Engineer: What surface does this 63-residue minibinder cover on the TauD/TfdA-like domain-containing protein from Actinomadura macrotermitis?

Target: MLEHAPLTDAELVDAVSFAGTAVAAGNGTPGRLVWDVRPDPSSSPDVVSRGRDAFDPHTDSTHDDRPHPVIALAMVTPGEGGRSLLAPVARILDLLHARGQQEQARLLGDACFPFAGDGPDGHPIVRRPILTFDDRGGARVRYHGRILDWCARQPSGRLDDEHAAALDAFRSALLAPGTVSHLTLREGDVLVIDNHRVLHGRTEITGAGRRHVKRLKLDP

Starting binder: MKKIRIREGEIYPVDVPVNDRPPVRVFVEAVRLEDRETGKATVRSIVEDGEEILEIEFPDEEE

Co-folded model of the target and the binder:
């Protein structure tokens, strides 16, 4: 095991600069590029990133018209559990096709799925597609199960039966064996995630020890 | 010149040089990034034989 000094914010930004240009953390703090993520027992249970419970695979910024394309996560202090979960949308789409669910995949492209911002103030419910395709035919994804569930319980977020069934097909494919991969990040490891193509999450944080992750967003 | 090629669906560790410390181990789960050239690396997303590939090329360093 190699021992070295913990990554600084500047070193993290440099290490991931091949994947994009770091942008503000999105919490409204001026000039702050890197967000430190630690379990915080005083935080609201609704803020999953600050808790110890599993965080199911999702993409970030689902309410935004243009979600940031890349996320970087750096493991500063590993806890127990909290393994990274990764689910490429291409695998979900392959499974939908293998199951004869091409109609459901088409419906997931309709701009009718409800999303809202996270956090205490939230954003208004907006309607966006879950599946889209880039200029080269590659699939992109926008998905956050908790946000979709919360929105669907609101009068302004209701889905008709056809699109609810398409969402159920997507969820079934996501939960299917082999769709989600696990990755254990060791101290000093960095994970770069395509936020347009890969759903990410983590398993439950199980130990009493501190866990500390640095997170940043990258634009082109 | 070191060239790393990552296929869609792969999680691949890359040792990224960072000044004044050992290289940082970066796992990449990205099928497609914007093409870019920096002083650190050249990144291209290409299609070969129907497969999407992310290429990352770091210049050789001689010390």
């Amino acid at each position: 095991m190699l021992e070295h000094a913990p990554l600084t914010d500047a070193e993290l930004v440099d290490a991931v600069s091949f994947a994009g240009t770091a942008v503000a953390a999105g919490n409204g703090t001026p000039g702050r590029l890197v967000w430190d993520v630690r379990p915080d027992p005083s935080s609201s249970p609704d803020v999953v990133s600050r808790g110890r419970d599993a965080f199911d695979p999702h993409t970030d910024s689902t309410h935004d018209d243009r979600p940031h394309p890349v996320i970087a996560l750096a493991m500063v202090t590993p806890g127990e559990g909290g393994r990274s979960l990764l689910a490429p949308v291409a695998r979900i789409l392959d499974l939908l096709h293998a199951r004869g669910q091409q109609e459901q995949a088409r419906l997931l492209g309709d701009a009718c799925f409800p999303f809202a911002g996270d956090g205490p103030d939230g954003h208004p419910i907006v309607r966006r597609p879950i599946l889209t395709f880039d200029d080269r035919g590659g699939a992109r994804v926008r998905y956050h199960g908790r946000i979709l569930d919360w929105c669907a319980r609101q009068p302004s977020g209701r889905l008709d039966d056809e699109h609810a069934a398409a969402l159920d097909a997507f969820r079934s494919a996501l939960l299917a064996p082999g769709t989600v991969s696990h990755l254990t990040l060791r101290e000093g490891d960095v994970l770069v995630i395509d936020n347009h193509r890969v759903l990410h999450g983590r398993t439950e944080i199980t130990g009493a020890g501190r866990r500390h992750v640095k997170r940043l967003k990258l634009d082109p | 010149m070191k060239k790393i090629r990552i296929r869609e669906g792969e999680i691949y560790p890359v040792d990224v040089p960072v000044n004044d410390r050992p290289p940082v181990r970066v796992f990449v789960e990205a099928v497609r990034l914007e093409d870019r050239e920096t002083g650190k690396a050249t990144v291209r997303s290409i299609v070969e034989d129907g497969e999407e590939i992310l290429e990352i090329e770091f210049p050789d360093e001689e010390e």

Analyst: It covers a strand edge around target V190 and V192, a helix bearing E11, D14 and F18, and charged loops carrying D134, R136 and R197. The binder's third strand pairs with that edge through backbone hydrogen bonds. All structures and binding effects here are computed predictions, not laboratory measurements.

Engineer: What does V28F+R32M+K40Y do in round 1?

Analyst: It gives a poorer predicted binder, so the start remains the working design. Binder F28 still meets target F18, but loop residues M32 and Y40 give up salt bridges to target D134 and D14. Y40's hydrogen bond to D14 may not compensate.

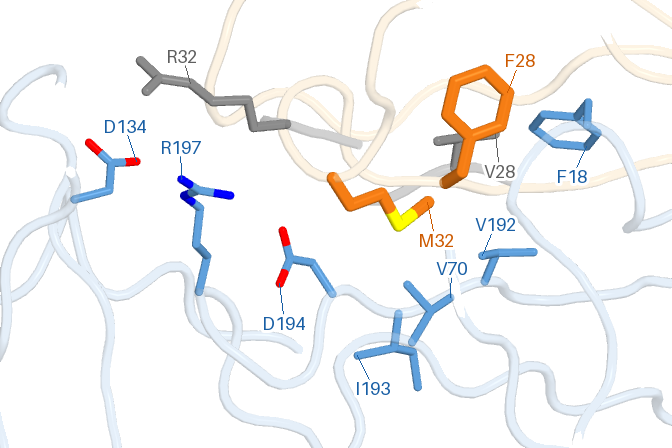
Binder R32M and V28F near target F18, D134 and R197, with old side chains gray, new ones orange and target residues blue. Dashes in these pictures mark polar contacts in a single prediction; the text counts only contacts that most of the models share.

Engineer: And round 2, F27L+E29I, in the third strand?

Analyst: The pair is computed to be favorable and enters the working design. Binder I29 adds contacts with target L86 and I193 and a backbone hydrogen bond to D194. L27 loses target L185 but keeps the strand pairing. Isoleucine plausibly suits this nonpolar patch better than charged glutamate, though neither edit is isolated.

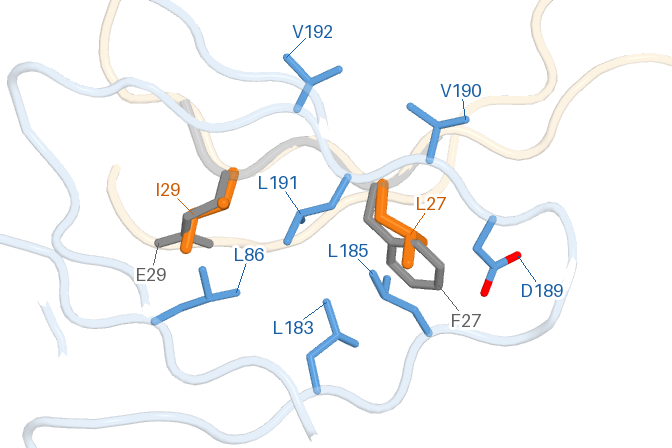
Binder F27L and E29I beside target L86, L183 and V192.

Engineer: How does V18Y+V24W+I29L+L33Y fare in round 3?

Analyst: It is predicted to destabilize the complex and is dropped. The loop tyrosines add contacts with target D14 and V70, but on the strand W24 loses target A15 and L29 loses I193. The strand's fit may matter more than those gains.

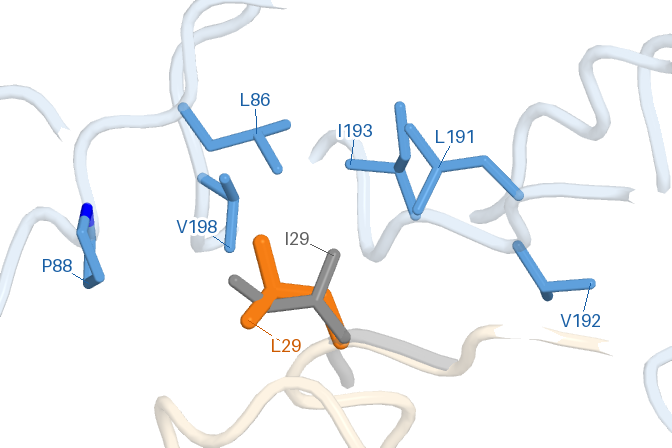
Binder I29L among target L86, I193 and V198.

Engineer: What about round 4, V24I+L27V+R32D?

Analyst: That is a far poorer predicted binder, so it is discarded. Binder D32 forms salt bridges with target R140 and R197 but puts negative charge beside D134, the arginine's former partner. I24 also loses target A15 and V190, and V27 loses D189, so both charge and packing could contribute.

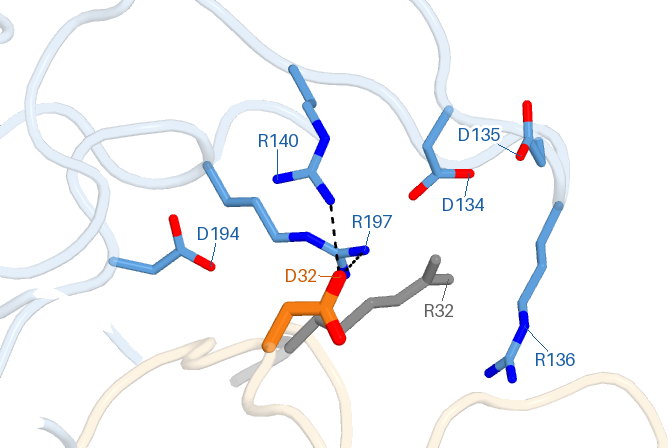
Binder R32D amid target D134, R140 and R197.

Engineer: Round 5 is S45K+E52S. What happens?

Analyst: It is computed to be unfavorable, and neither edit stays. Binder E52's salt bridge to target R136 disappears, while K45, on the neighboring strand, brings positive charge against that arginine. Attraction probably gives way to repulsion.

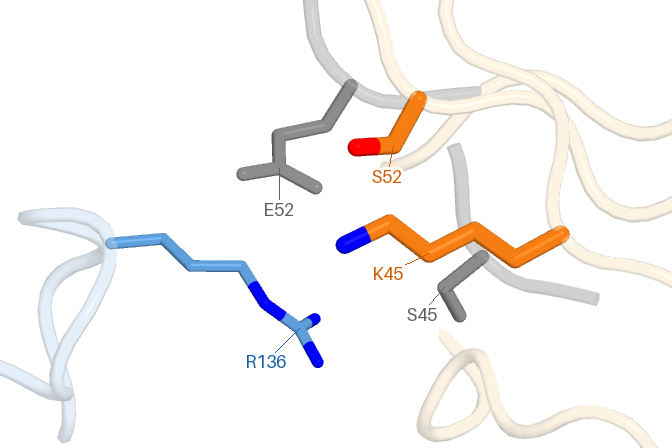
Binder S45K and E52S near target R136.

Engineer: And the loop edits V18P+P22N+A30P in round 6?

Analyst: They are computed to be strongly unfavorable and are dropped. The binder cannot be placed reliably, so contacts offer no explanation. Proline restricts the backbone and lacks an amide hydrogen, so adding and removing it might distort the loops flanking the pairing strand.

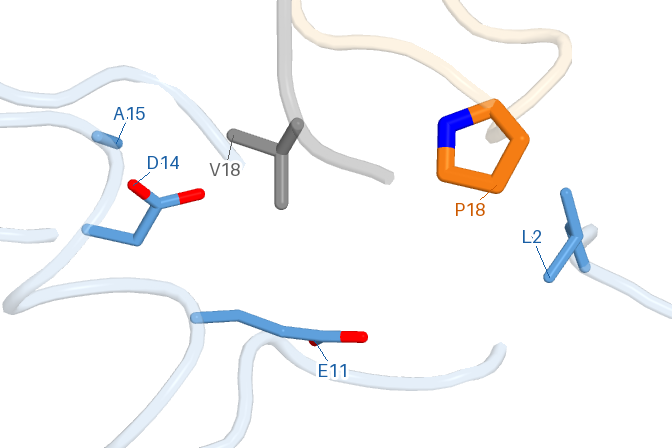
Binder V18P, overlaid on the earlier pose, near target E11, D14 and A15.

Engineer: What comes of E34P+R36Q+T38N in round 7?

Analyst: A far better predicted binder, which becomes the working design. In the loop, binder P34 keeps target P220 and adds V70. In the fourth strand, Q36 stays against target G20, while N38 gains a hydrogen bond to the backbone of target S17. A stiffer loop and that bond may both help, but their shares are unknown.

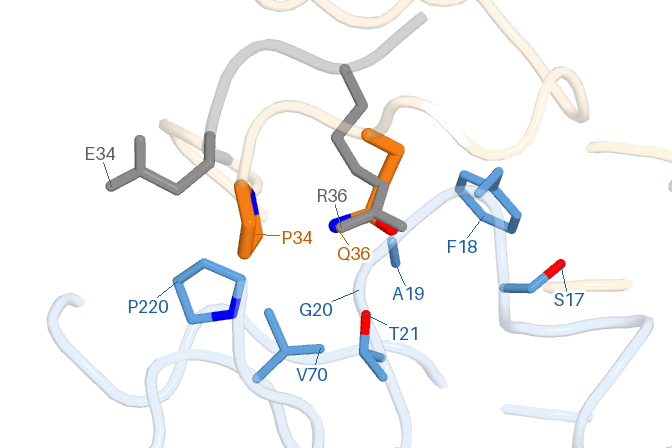
Binder R36Q and E34P near target G20, V70 and P220.

Engineer: How about round 8, A30G+R32M+L33I+S45F?

Analyst: The set is predicted to destabilize the complex greatly and is left behind. Binder M32 forfeits the salt bridge to target D134, I33 loses F18 and V70 while gaining P220, and F45 cannot make serine's side-chain hydrogen bond to R136. Glycine may also loosen the loop.

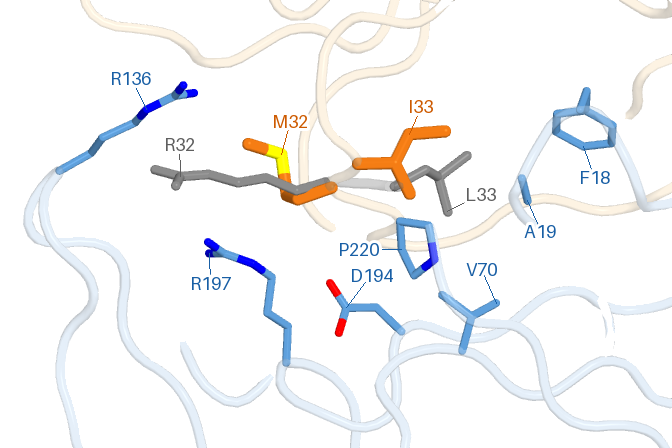
Binder R32M and L33I near target F18, V70 and R197.

Engineer: And V18L+L27Y+I29L+V43I in round 9?

Analyst: This is a poorer predicted binder, so the working design stands. Binder Y27 reaches target L185 and L191, but L29 loses I193 and the backbone bond to D194, and I43 only grazes F18. Leucine's different branching may fit position 29 less well.

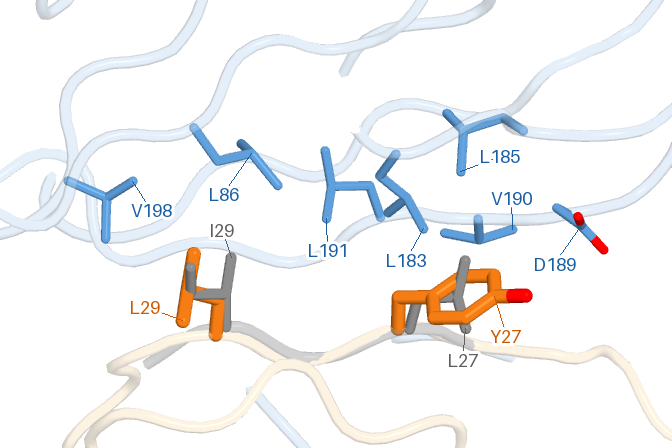
Binder I29L and L27Y beside target L86, L185 and L191.

Engineer: Round 10 brings K2S+E8P+V28I+P59A. What is the result?

Analyst: It is predicted to stabilize the complex, and all four edits join the working design. Binder I28 rests against target F18 as valine did, P8 loses target A90, and S2 and A59 make no lasting contact. Binder V47 now meets target R136. Isoleucine may fill its space better, but the contacts give no clear explanation.

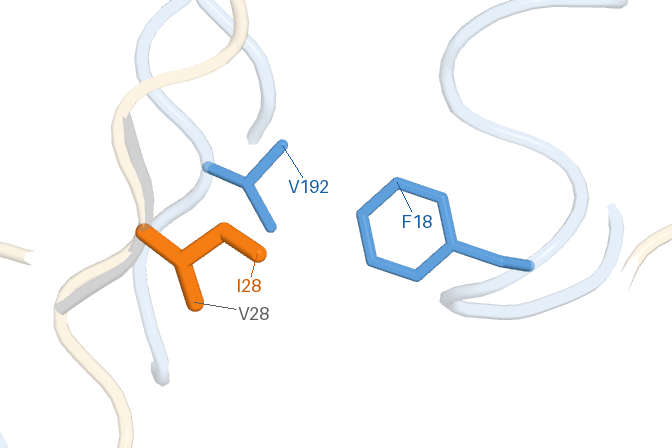
Binder V28I beside target F18 and V192.

Engineer: What does round 11, D15W+R21K+I28L+I29V, give?

Analyst: A much poorer predicted binder, which is not kept. Binder K21 preserves the salt bridge to target E11, L28 adds V192, and W15 stays off the interface. The smaller V29 loses target I193, and binder V24 and L27 also shed contacts, suggesting a less snug strand.

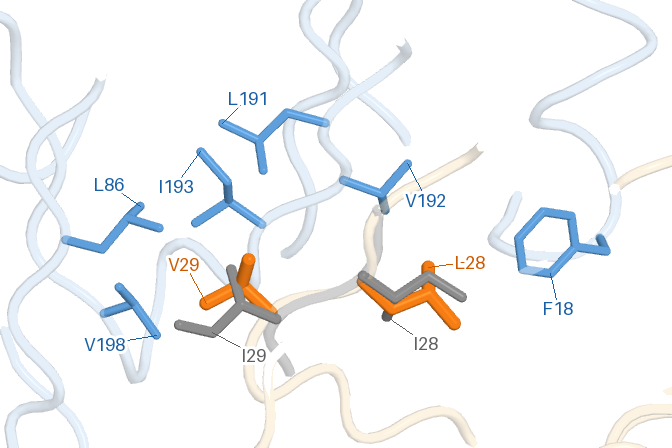
Binder I29V and I28L near target F18, L86 and I193.

Engineer: And round 12, R25D+I28M+K40E?

Analyst: These are computed to be highly unfavorable and are discarded. Binder D25 sits near acidic target D189, and E40 loses both the D14 salt bridge and contact with F18. M28 still touches target F18, so the charge reversals are the likelier cause.

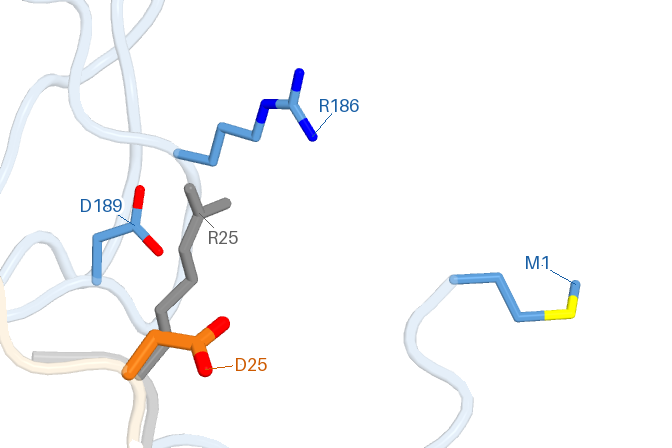
Binder R25D near target R186 and D189.

Engineer: What about D15L+P23I in round 13?

Analyst: The variant is a poorer predicted binder and is set aside. Neither binder position holds a lasting target contact before or after, so the interface does not explain it. Losing proline might relax the loop leading into the third strand.

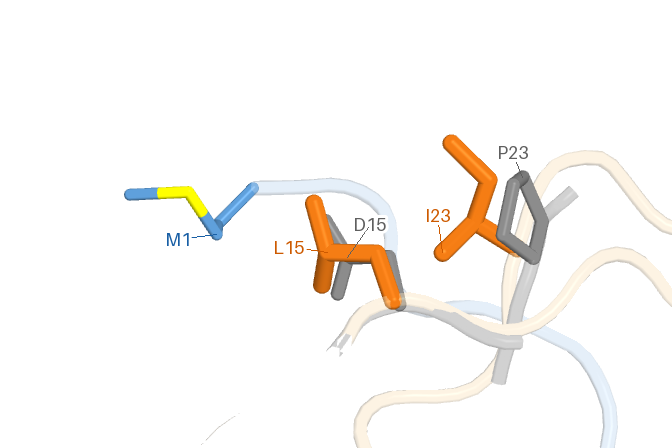
Binder P23I and D15L with target M1.

Engineer: How does round 14, R21Q+A30E+I56M, turn out?

Analyst: It is predicted to destabilize the complex severely, so nothing carries forward. Neutral binder Q21 loses the salt bridge to target E11, while M56 keeps F18. E30 meets target P88 and V198 instead of D194, and its neighbors I29 and V31 lose their backbone bonds to D194. The larger side chain may displace this stretch.

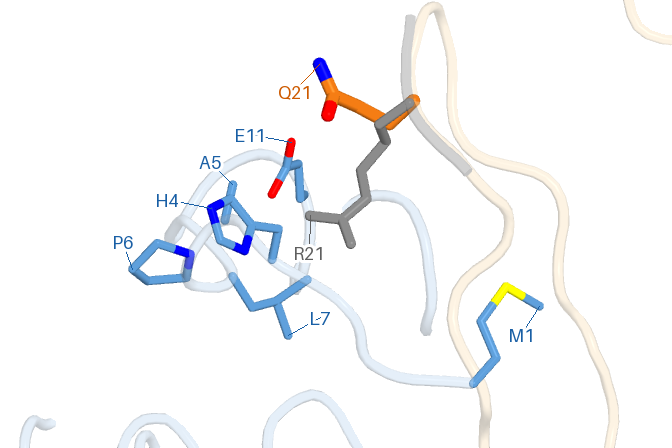
Binder R21Q near target L7 and E11.

Engineer: And P22H+P34I+S45W+I56Y in round 15?

Analyst: The combination is computed to be very unfavorable and is dropped. No dependable arrangement emerges, so the new contacts are unknown. Replacing binder P34, which lies against target A19, V70 and P220, or S45, which hydrogen-bonds to R136, could contribute.

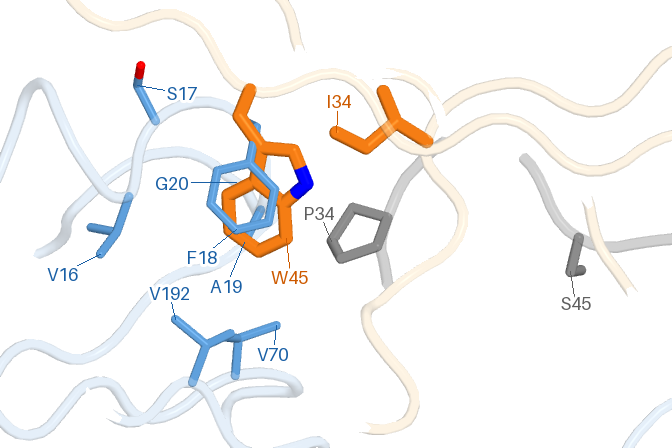
Binder P34I and S45W, overlaid on the earlier pose, with target F18, A19 and V70.

Engineer: Round 16 is P22E+L33Q+S45G+F58M. What follows?

Analyst: A far poorer predicted binder, leaving the working design unchanged. Polar binder Q33 leaves target F18, A19 and V70, G45 releases R136, and M58 only brushes F18. The binder shifts, and I29 loses its backbone pairing, so these flanking contacts may help hold the strand in place.

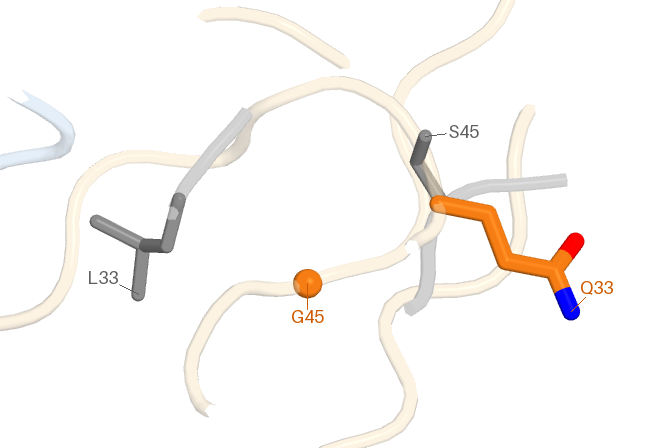
Binder L33Q and S45G, with the old binder overlaid on the new pose.

Engineer: What does V16Y+R25K+I29W do in round 17?

Analyst: It is computed to be strongly unfavorable and is not adopted. Binder Y16 adds a hydrogen bond to the backbone of target D14, and K25 stays paired with V190. W29 reaches target P88 but loses I193 and the D194 backbone bond, suggesting that tryptophan is too bulky here.

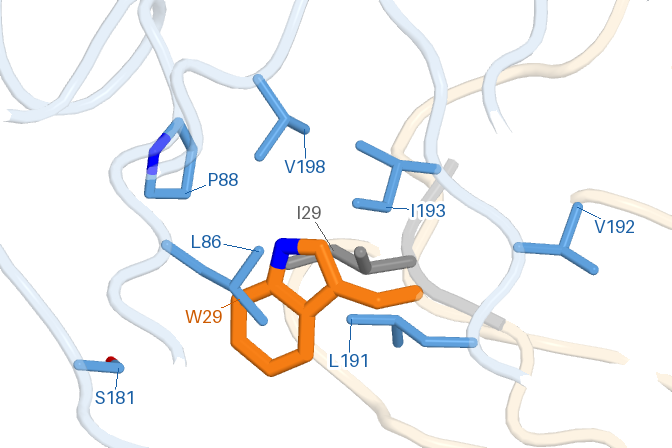
Binder I29W among target L86, P88, I193 and V198.

Engineer: Which design is best overall?

Analyst: The working design from round 10, carrying K2S+E8P+F27L+V28I+E29I+E34P+R36Q+T38N+P59A. It is a far better predicted binder than the start, with a confidently modelled interface.

Final binder: MSKIRIRPGEIYPVDVPVNDRPPVRVLIIAVRLPDQENGKATVRSIVEDGEEILEIEFADEEE

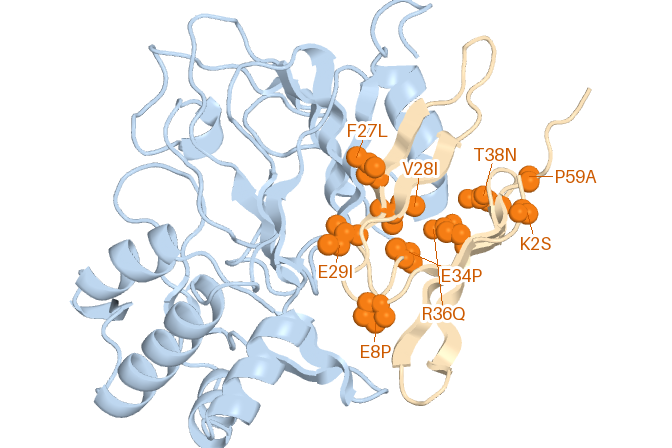
The final complex, with the target pale blue, the binder pale orange and side chains that differ from the start as orange spheres.

Engineer: So what does this target want from a binder?

Analyst: The predictions favor a strand whose positions 25, 27 and 29 pair with the backbone of target V190, V192 and D194. They favor leucine at binder 27 and isoleucine at 29, the only residue tried there that reaches target I193. Nonpolar binder V26, I28, L33, I56 and F58 surround target F18, with P34 against V70 and P220.

Around that core, they favor complementary polar groups: binder R21 with target E11, K40 with D14, R32 with D134, and both E52 and the small S45 with R136.

Because the edits come in groups, each preference is an inference. Still, the predictions argue against removing those salt bridges, placing an acid near target D189 or a base at binder 45, making position 33 polar, and replacing A30 or I29 where the binder's backbone meets target D194.